# Side-chain swaps in a minibinder for a RidA family protein

A phenylalanine stands out among the many small and polar residues at the binding site of the target, a RidA family protein from Alphaproteobacteria. Both the structures and the binding changes described here are computer predictions, not measurements.

Target: MTITRIKSGAPWEALVGYCRAVVAPPFVFVSGTVGRNPDTGEMPADVEGQCANALTIIGRALEAAGTDFARVVRVTYYLPNRADFEPCWPQLRAAFGEHPPASTVIFADLLDPAMKIEIEVTAALKS

Starting 83-residue binder: VALRLTRRQARRAARRALRGRGVRVRSRRRGYRVEAVDFGKSSRKTQVFVATVDGRRFLITFRSDDPANVDPDTIEYYIARLN

Predicted starting complex, target first:
Amino acid sequence: MTITRIKSGAPWEALVGYCRAVVAPPFVFVSGTVGRNPDTGEMPADVEGQCANALTIIGRALEAAGTDFARVVRVTYYLPNRADFEPCWPQLRAAFGEHPPASTVIFADLLDPAMKIEIEVTAALKS
Amino acid sequence: VALRLTRRQARRAARRALRGRGVRVRSRRRGYRVEAVDFGKSSRKTQVFVATVDGRRFLITFRSDDPANVDPDTIEYYIARLN
Repeated sequence: MTITRIKSGAPWEALVGYCRAVVAPPFVFVSGTVGRNPDTGEMPADVEGQCANALTIIGRALEAAGTDFARVVRVTYYLPNRADFEPCWPQLRAAFGEHPPASTVIFADLLDPAMKIEIEVTAALKS
Repeated sequence: VALRLTRRQARRAARRALRGRGVRVRSRRRGYRVEAVDFGKSSRKTQVFVATVDGRRFLITFRSDDPANVDPDTIEYYIARLN
């Protein structure tokens, strides 16, 4: 079994010892992902924008691992505010609705007060 | 006022988003579909679509701080490949 680590180049990866995703066949484990725009570094104030950014980052990590959203088997959502989950439902239905993963929602503080959602996924690799 | 692209605006904006992802939508109208994702509660600044190009599916989220004045050629978008 070969373990592959996908890195994003973010400073935190070296600083605290984590990476974007770990491929450990037959699965890929994508790190908890917050809503910072991967191209600009900006974090939108609204949870919908943050959710969109997180899904973009996750999608890129899944692609780099050779898989996609249809292969996600576990998702965990972390939000500080309960009211922020429902505004994300259209995006989450689009990403997961046709192949629903096992799902957990937790309400808890995140690393930075500006962060309104963090998304963690595990996907099966393609055969 | 909630962000609501017309069908024509959505198809045009989605083609731009797909092009930014390296996906060209040529004159193949049969293989190009853009469908709004139904939502029971409104989002004033975002609108979500799934674009399909020859069976490839993309999640496209459009976002605007000024949803009353939409320009499909400049609207902010987020795109993720689904399959």

Every swap is made in the binder, on the current lead, which at first is the starting design. Residues belong to the binder unless marked as the target's.

## Trial 1: R63K

What is the expected affinity change for the R63K variant?

A large decrease. On strand 3, R63 lies against target D46 and forms a salt bridge with it. Lysine keeps the bridge but loses the packing, while T61 trades packing against target Q91 for a hydrogen bond. Charge alone seems insufficient, and arginine's broad, flat tip may matter too.

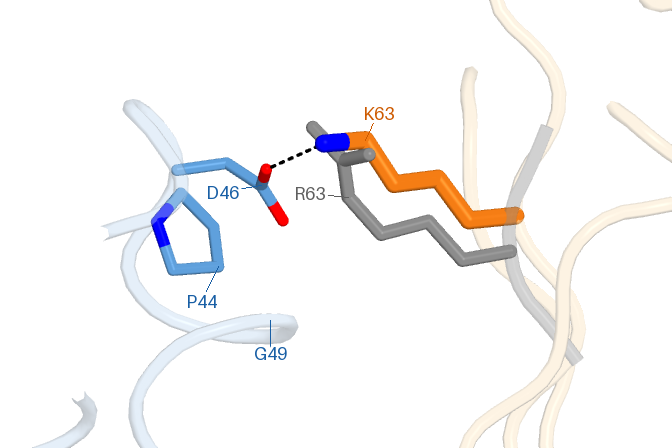
R63K near target P44, D46 and G49, with the old side chain gray, the new one orange and target residues blue. Only one of the repeated predictions is pictured each time, with dashes for its possible hydrogen bonds; the text goes by what most predictions agree on, which may be fewer bonds.

## Trial 2: K41L and V48R

Does this variant gain or lose affinity compared with the current lead?

It is predicted to lose a great deal. Beforehand, loop residue K41 touches target E86, and V48 on strand 2 rests against target P90 and Q91. The variant cannot be placed reliably, so its contacts are unknown. A long, charged arginine may not fit valine's spot, but K41L could also be responsible.

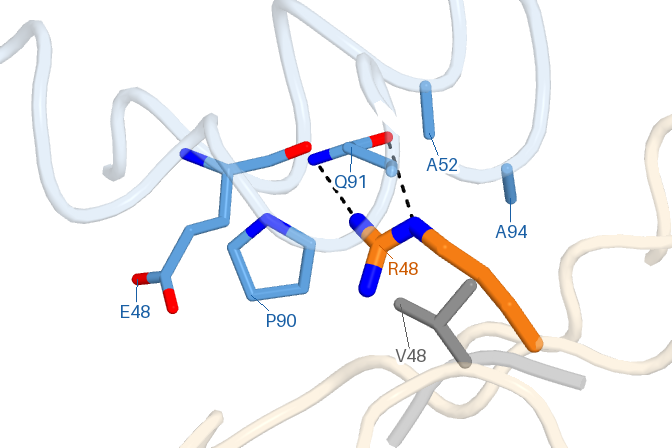
V48R with target E48, A52, P90, Q91 and A94.

## Trial 3: V48L

What does V48L mean for target engagement?

Probably much weaker engagement. Leucine still meets target P90 and Q91, but F39, T46 and T61 lose their packing against target W89, E48 and Q91, respectively. The longer side chain may prop the surfaces apart.

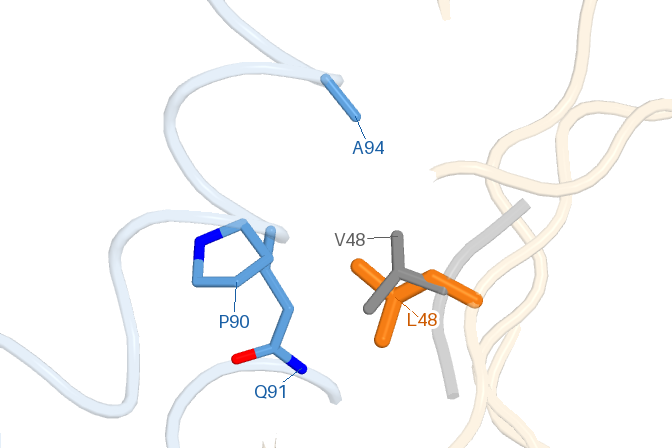
V48L with target P90, Q91 and A94.

## Trial 4: V37L

How would you describe the impact of V37L on binding?

Negative, by prediction. This loop valine sits against the ring of target P90, whereas leucine reaches target A94 instead. The compact valine and its proline contact appear to be the better fit.

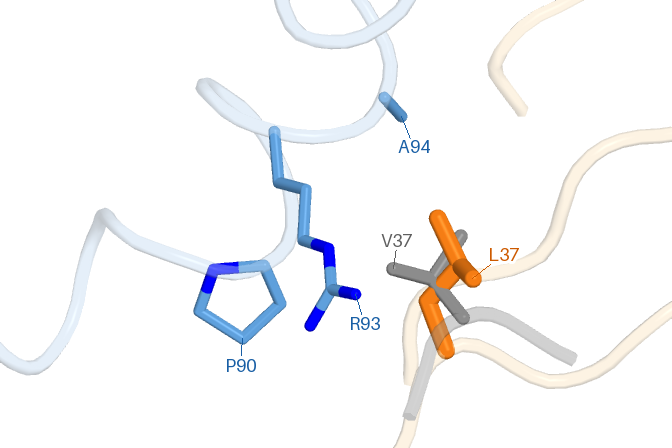
V37L with target P90, R93 and A94.

## Trial 5: T46I

How is affinity expected to change with T46I?

It increases, and the variant becomes the current lead. On strand 2, isoleucine keeps threonine's contact with target E48 and extends to target Q91, so the extra nonpolar surface may help. Elsewhere, L82 gains a backbone hydrogen bond with target A70, and F39 leaves target P90.

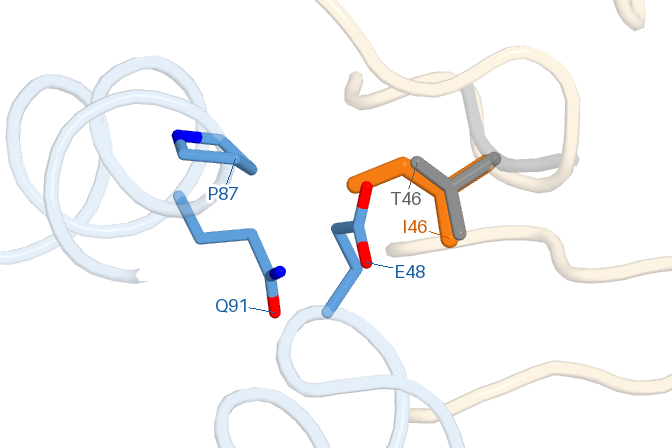
T46I with target E48, P87 and Q91.

## Trial 6: L82M

Does the L82M variant gain or lose affinity against the current lead?

It loses heavily in the prediction. L82, in the final loop, nestles against target F69 and A95. Methionine keeps the backbone bond to target A70 but moves its side chain to target A94. The whole binder shifts, breaking contacts that include K41 with target E86. Branched leucine probably seats better than flexible methionine.

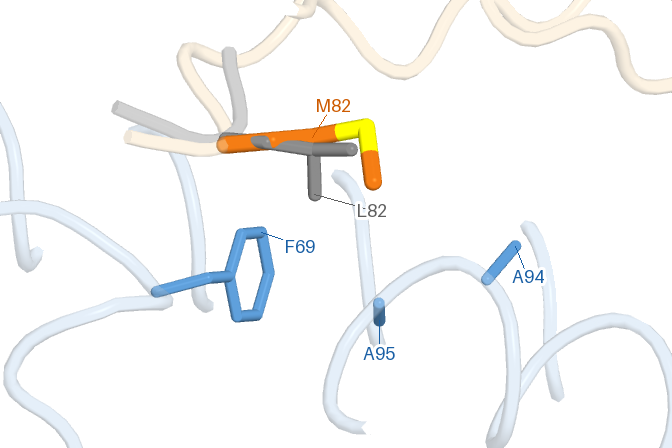
L82M with target F69, A94 and A95.

## Trial 7: F39G and Y78N

What follows for target engagement from F39G with Y78N?

Probably stronger engagement, and both swaps enter the current lead. On strand 4, Y78 leans on target A52 and N53. Asparagine keeps the A52 contact and hydrogen-bonds to target N53 and T56, as suits a small amide.

Loop residue F39 gives up its packing against target W89 and R93, while neighboring D38 gains a backbone hydrogen bond to target R93, perhaps through glycine's flexibility. Neither swap can be credited alone.

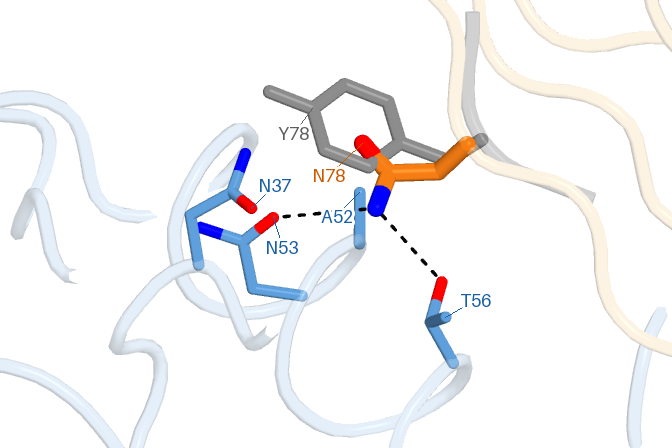
Y78N with target N37, A52, N53 and T56.

## Trial 8: L82M

What impact does L82M have on binding in this new background?

A negative one is predicted. Methionine loses leucine's packing against target F69 and A95 and the backbone bond to target F69, keeping the one to target A70. V48 also leaves target P90, and a new salt bridge from R57 to target E98 does not compensate. Leucine's shape again seems to matter.

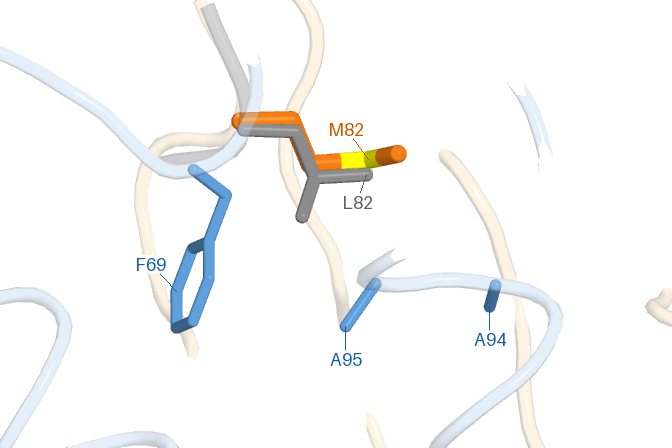
L82M beside target F69, A94 and A95.

## Trial 9: V48G and T61M

What affinity change is expected from V48G with T61M?

A large decrease. Glycine removes the side chain that meets target P90 and Q91. On strand 3, methionine keeps T61's contact with target A52 and adds target Q91, but not target P90. Together with V48L, this suggests that position 48 needs valine's size, although T61M may contribute to the loss.

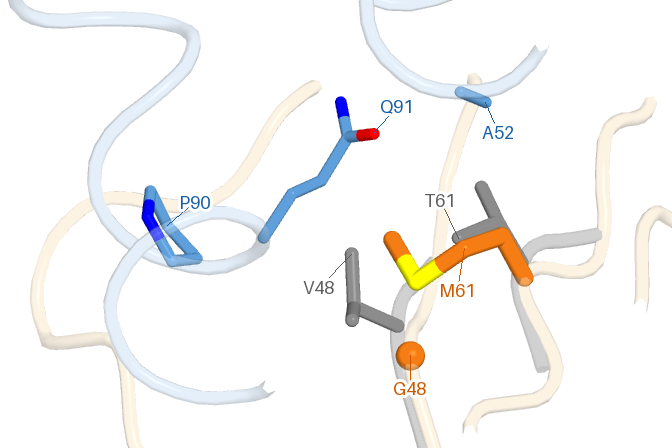
T61M and V48G with target A52, P90 and Q91.

## Trial 10: A36F

Compared with the current lead, does A36F gain or lose affinity?

Neither, as predicted affinity stays about the same, and the swap is not kept. At this strand 1 position, neither alanine nor phenylalanine makes lasting contact with the target, so the ring apparently has nothing to grip.

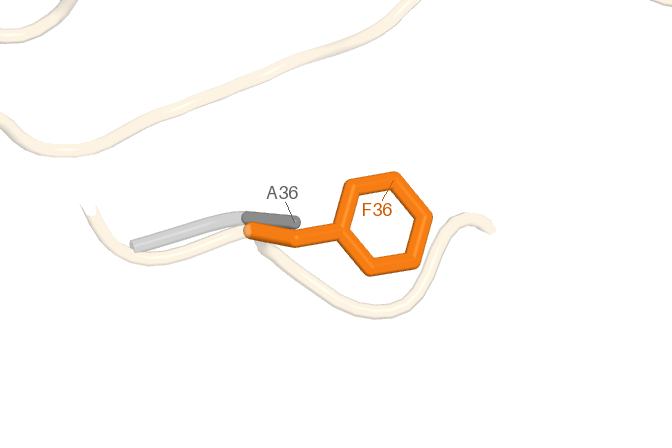
A36F, with no target residue close enough to be drawn.

## Trial 11: N78Y and A80V

What is the consequence of N78Y with A80V for target engagement?

Probably little change, and the current lead stands. Tyrosine keeps contact with target A52 but loses asparagine's hydrogen bonds to target N53 and T56. Also on strand 4, valine settles against target L55 and F69, which alanine only grazes. Better hydrophobic packing may offset the lost bonds, or both effects may be small.

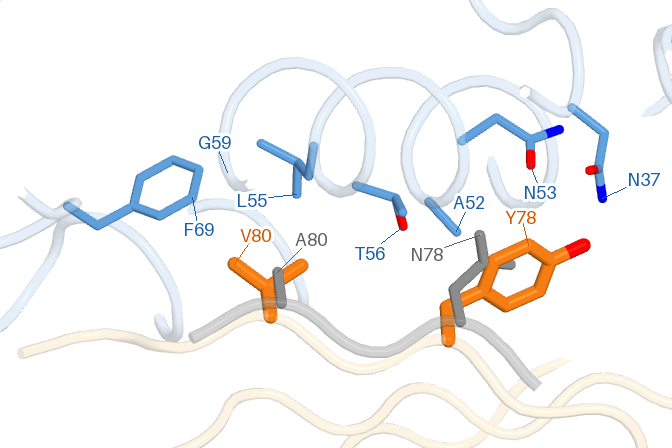
N78Y and A80V with target residues including A52, N53, L55, T56 and F69.

## Trial 12: S43H and I46T

How would you describe the effect of S43H with I46T on binding?

Positive, the prediction says, and both swaps pass into the current lead. Loop residue S43 touches and hydrogen-bonds to target E48, whereas histidine has no stable partner. The restored T46 takes over that hydrogen bond and keeps isoleucine's packing against target E48.

Since isoleucine beats threonine in trial 5, the preference at position 46 may depend on its surroundings. The contacts do not fully explain the gain.

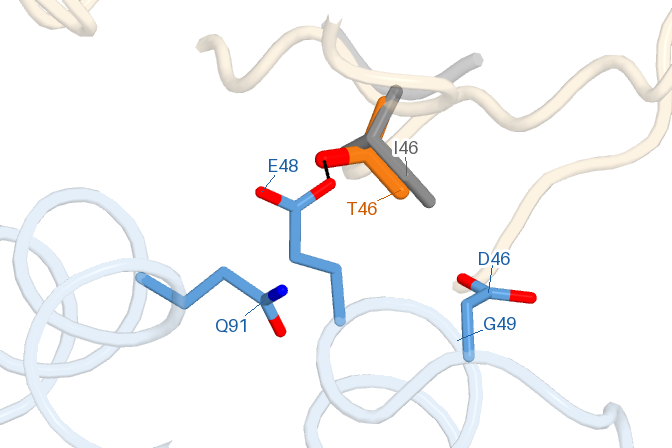
I46T with target D46, E48, G49 and Q91.

## Trial 13: G39M and L59V

What is the expected affinity change for G39M with L59V?

A steep decrease. Methionine presses against target P90, which glycine only brushes. On strand 3, the shorter valine trades L59's contact with target A95 for target A94. The loop may be crowded, or the strand may need leucine's reach, but the pair cannot be separated.

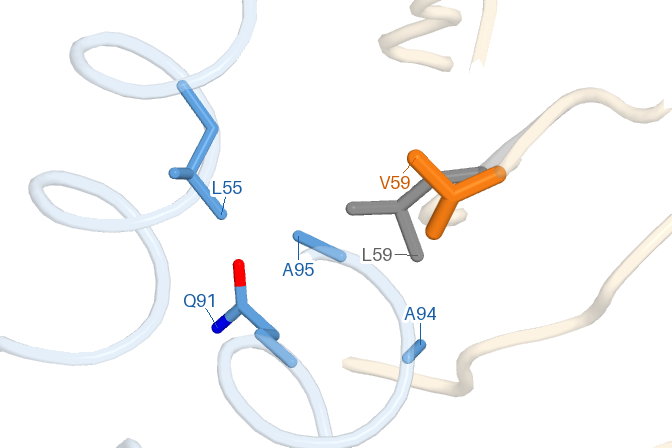
L59V with target L55, Q91, A94 and A95.

## Trial 14: R57G and L82A

Does this variant gain or lose affinity relative to the current lead?

A large loss is predicted. Glycine removes the faint contact between R57, on strand 3, and target E98. Alanine keeps the backbone bond to target A70 but no longer reaches target F69 or A95. Given both L82M results, lost leucine packing is a likely cause, though glycine may also loosen the strand.

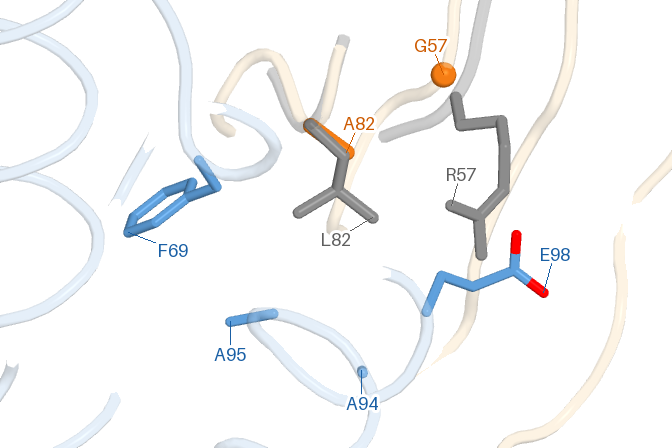
L82A and R57G with target F69, A94, A95 and E98.

## Trial 15: R21N

What would R21N do to target engagement?

Probably weaken it. From helix 1, R21 forms a salt bridge with target E63. Asparagine, shorter and neutral, makes no lasting contact. N78 gains a hydrogen bond to the backbone of target A52, which apparently cannot replace the charge pair.

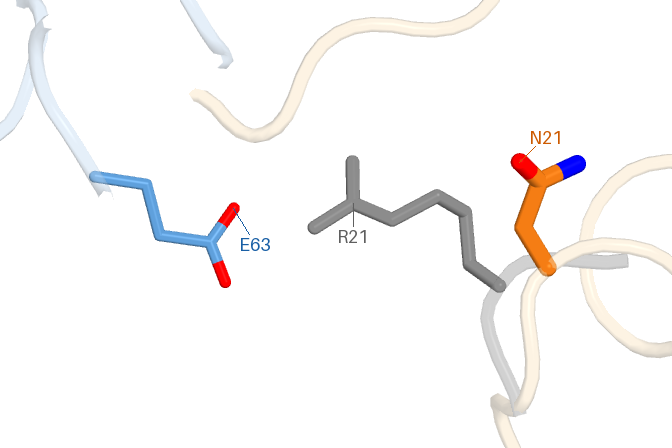
R21N with target E63.

## Trial 16: R63V

How would you rate the impact of R63V on binding?

Strongly negative, most likely. Valine loses the salt bridge to target D46 and finds no other partner. New contacts, from D38 to target R93 as a salt bridge and from H43 to target P90, do not rescue it. With R63K, this points to a need for both arginine's charge and its shape.

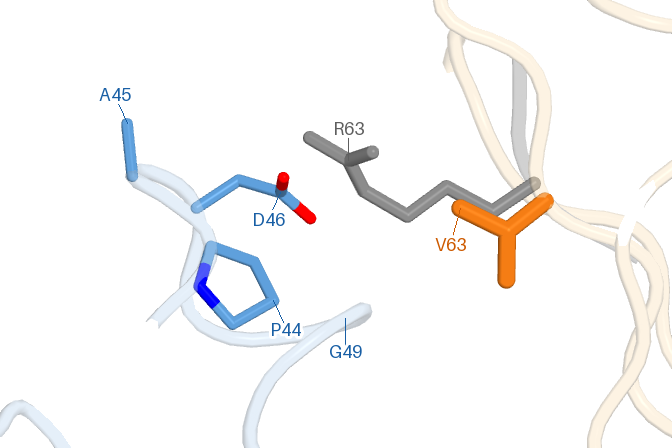
R63V with target P44, A45, D46 and G49.

## Trial 17: T46A and R81K

What change in affinity is expected for T46A with R81K?

A decrease. Alanine still touches target E48 but cannot hydrogen-bond to it. On strand 4, lysine keeps R81's contact with target E63 and avoids its close approach to the positive target K126. The lost hydroxyl may matter, but isoleucine also lacks one, so size or R81K could be the cause.

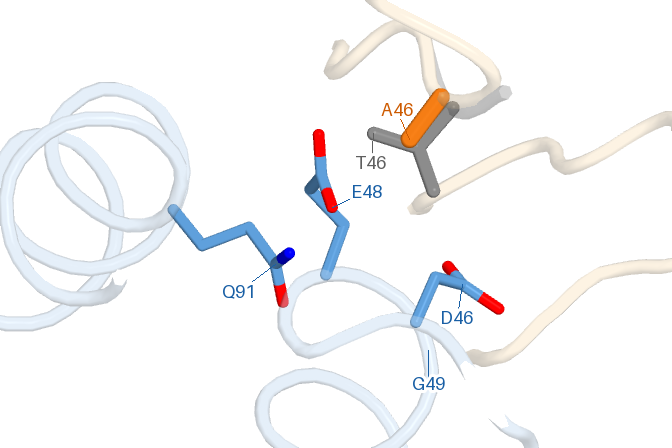
T46A with target D46, E48, G49 and Q91.

## Trial 18: E76N and I79W

Does this variant gain or lose affinity next to the current lead?

It is predicted to lose substantially. Asparagine drops the slight contact between loop residue E76 and target N37. On strand 4, I79 just skims target T56, and tryptophan merely skims target T56 and R60. The binder shifts, pulling D38 from its bond to target R93, T46 from its packing against target E48, and V48 from target P90. Tryptophan's bulk may drive this, but it is not tested alone.

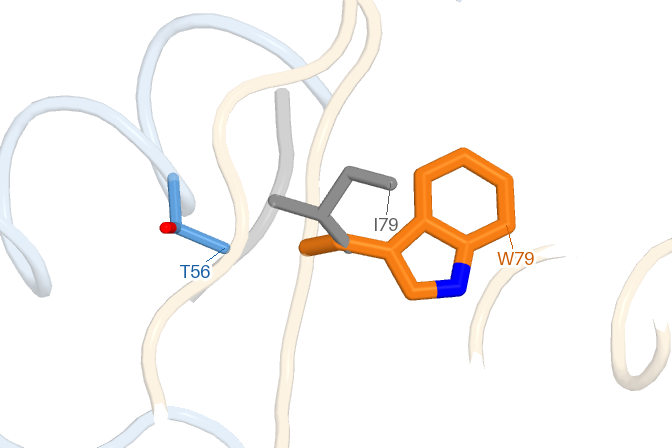
I79W with target T56.

## The resulting design

The best design overall comes from trial 12. It carries F39G, S43H and Y78N, with position 46 back at threonine. Its interface is modelled with confidence, and its predicted binding is far better than the starting design's.

Final binder: VALRLTRRQARRAARRALRGRGVRVRSRRRGYRVEAVDGGKSHRKTQVFVATVDGRRFLITFRSDDPANVDPDTIEYNIARLN

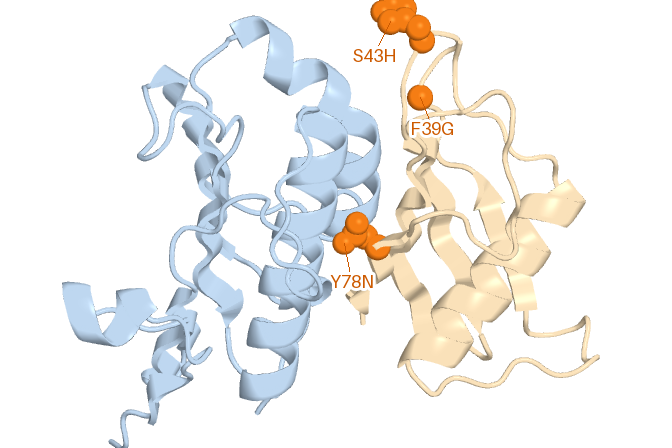
The final complex, with the target pale blue, the binder pale orange and side chains that differ from the start as orange spheres.

## What this target wants from a binder

The predictions favor closely fitted hydrophobic side chains: L82 against target F69 and A95, V48 against target P90 and Q91, and V37 against target P90. They also favor arginine at the acidic residues, with R63 paired to target D46 and R21 to target E63.

Support for other positions is less direct. The best design has L59 against target A95, a flexible G39 next to D38's bond with target R93, and N78 bonding to target N53 and T56. Target E48 receives a hydrogen bond from T46 and a salt bridge from the untested R44, although isoleucine also serves at position 46 in an earlier background.

The predictions argue against resizing the fitted hydrophobic residues or removing the charge pairs. Even mild-looking swaps, such as R63K, V48L and L82M, are predicted to cost affinity, and added bulk away from the interface, as in A36F, brings no predicted benefit.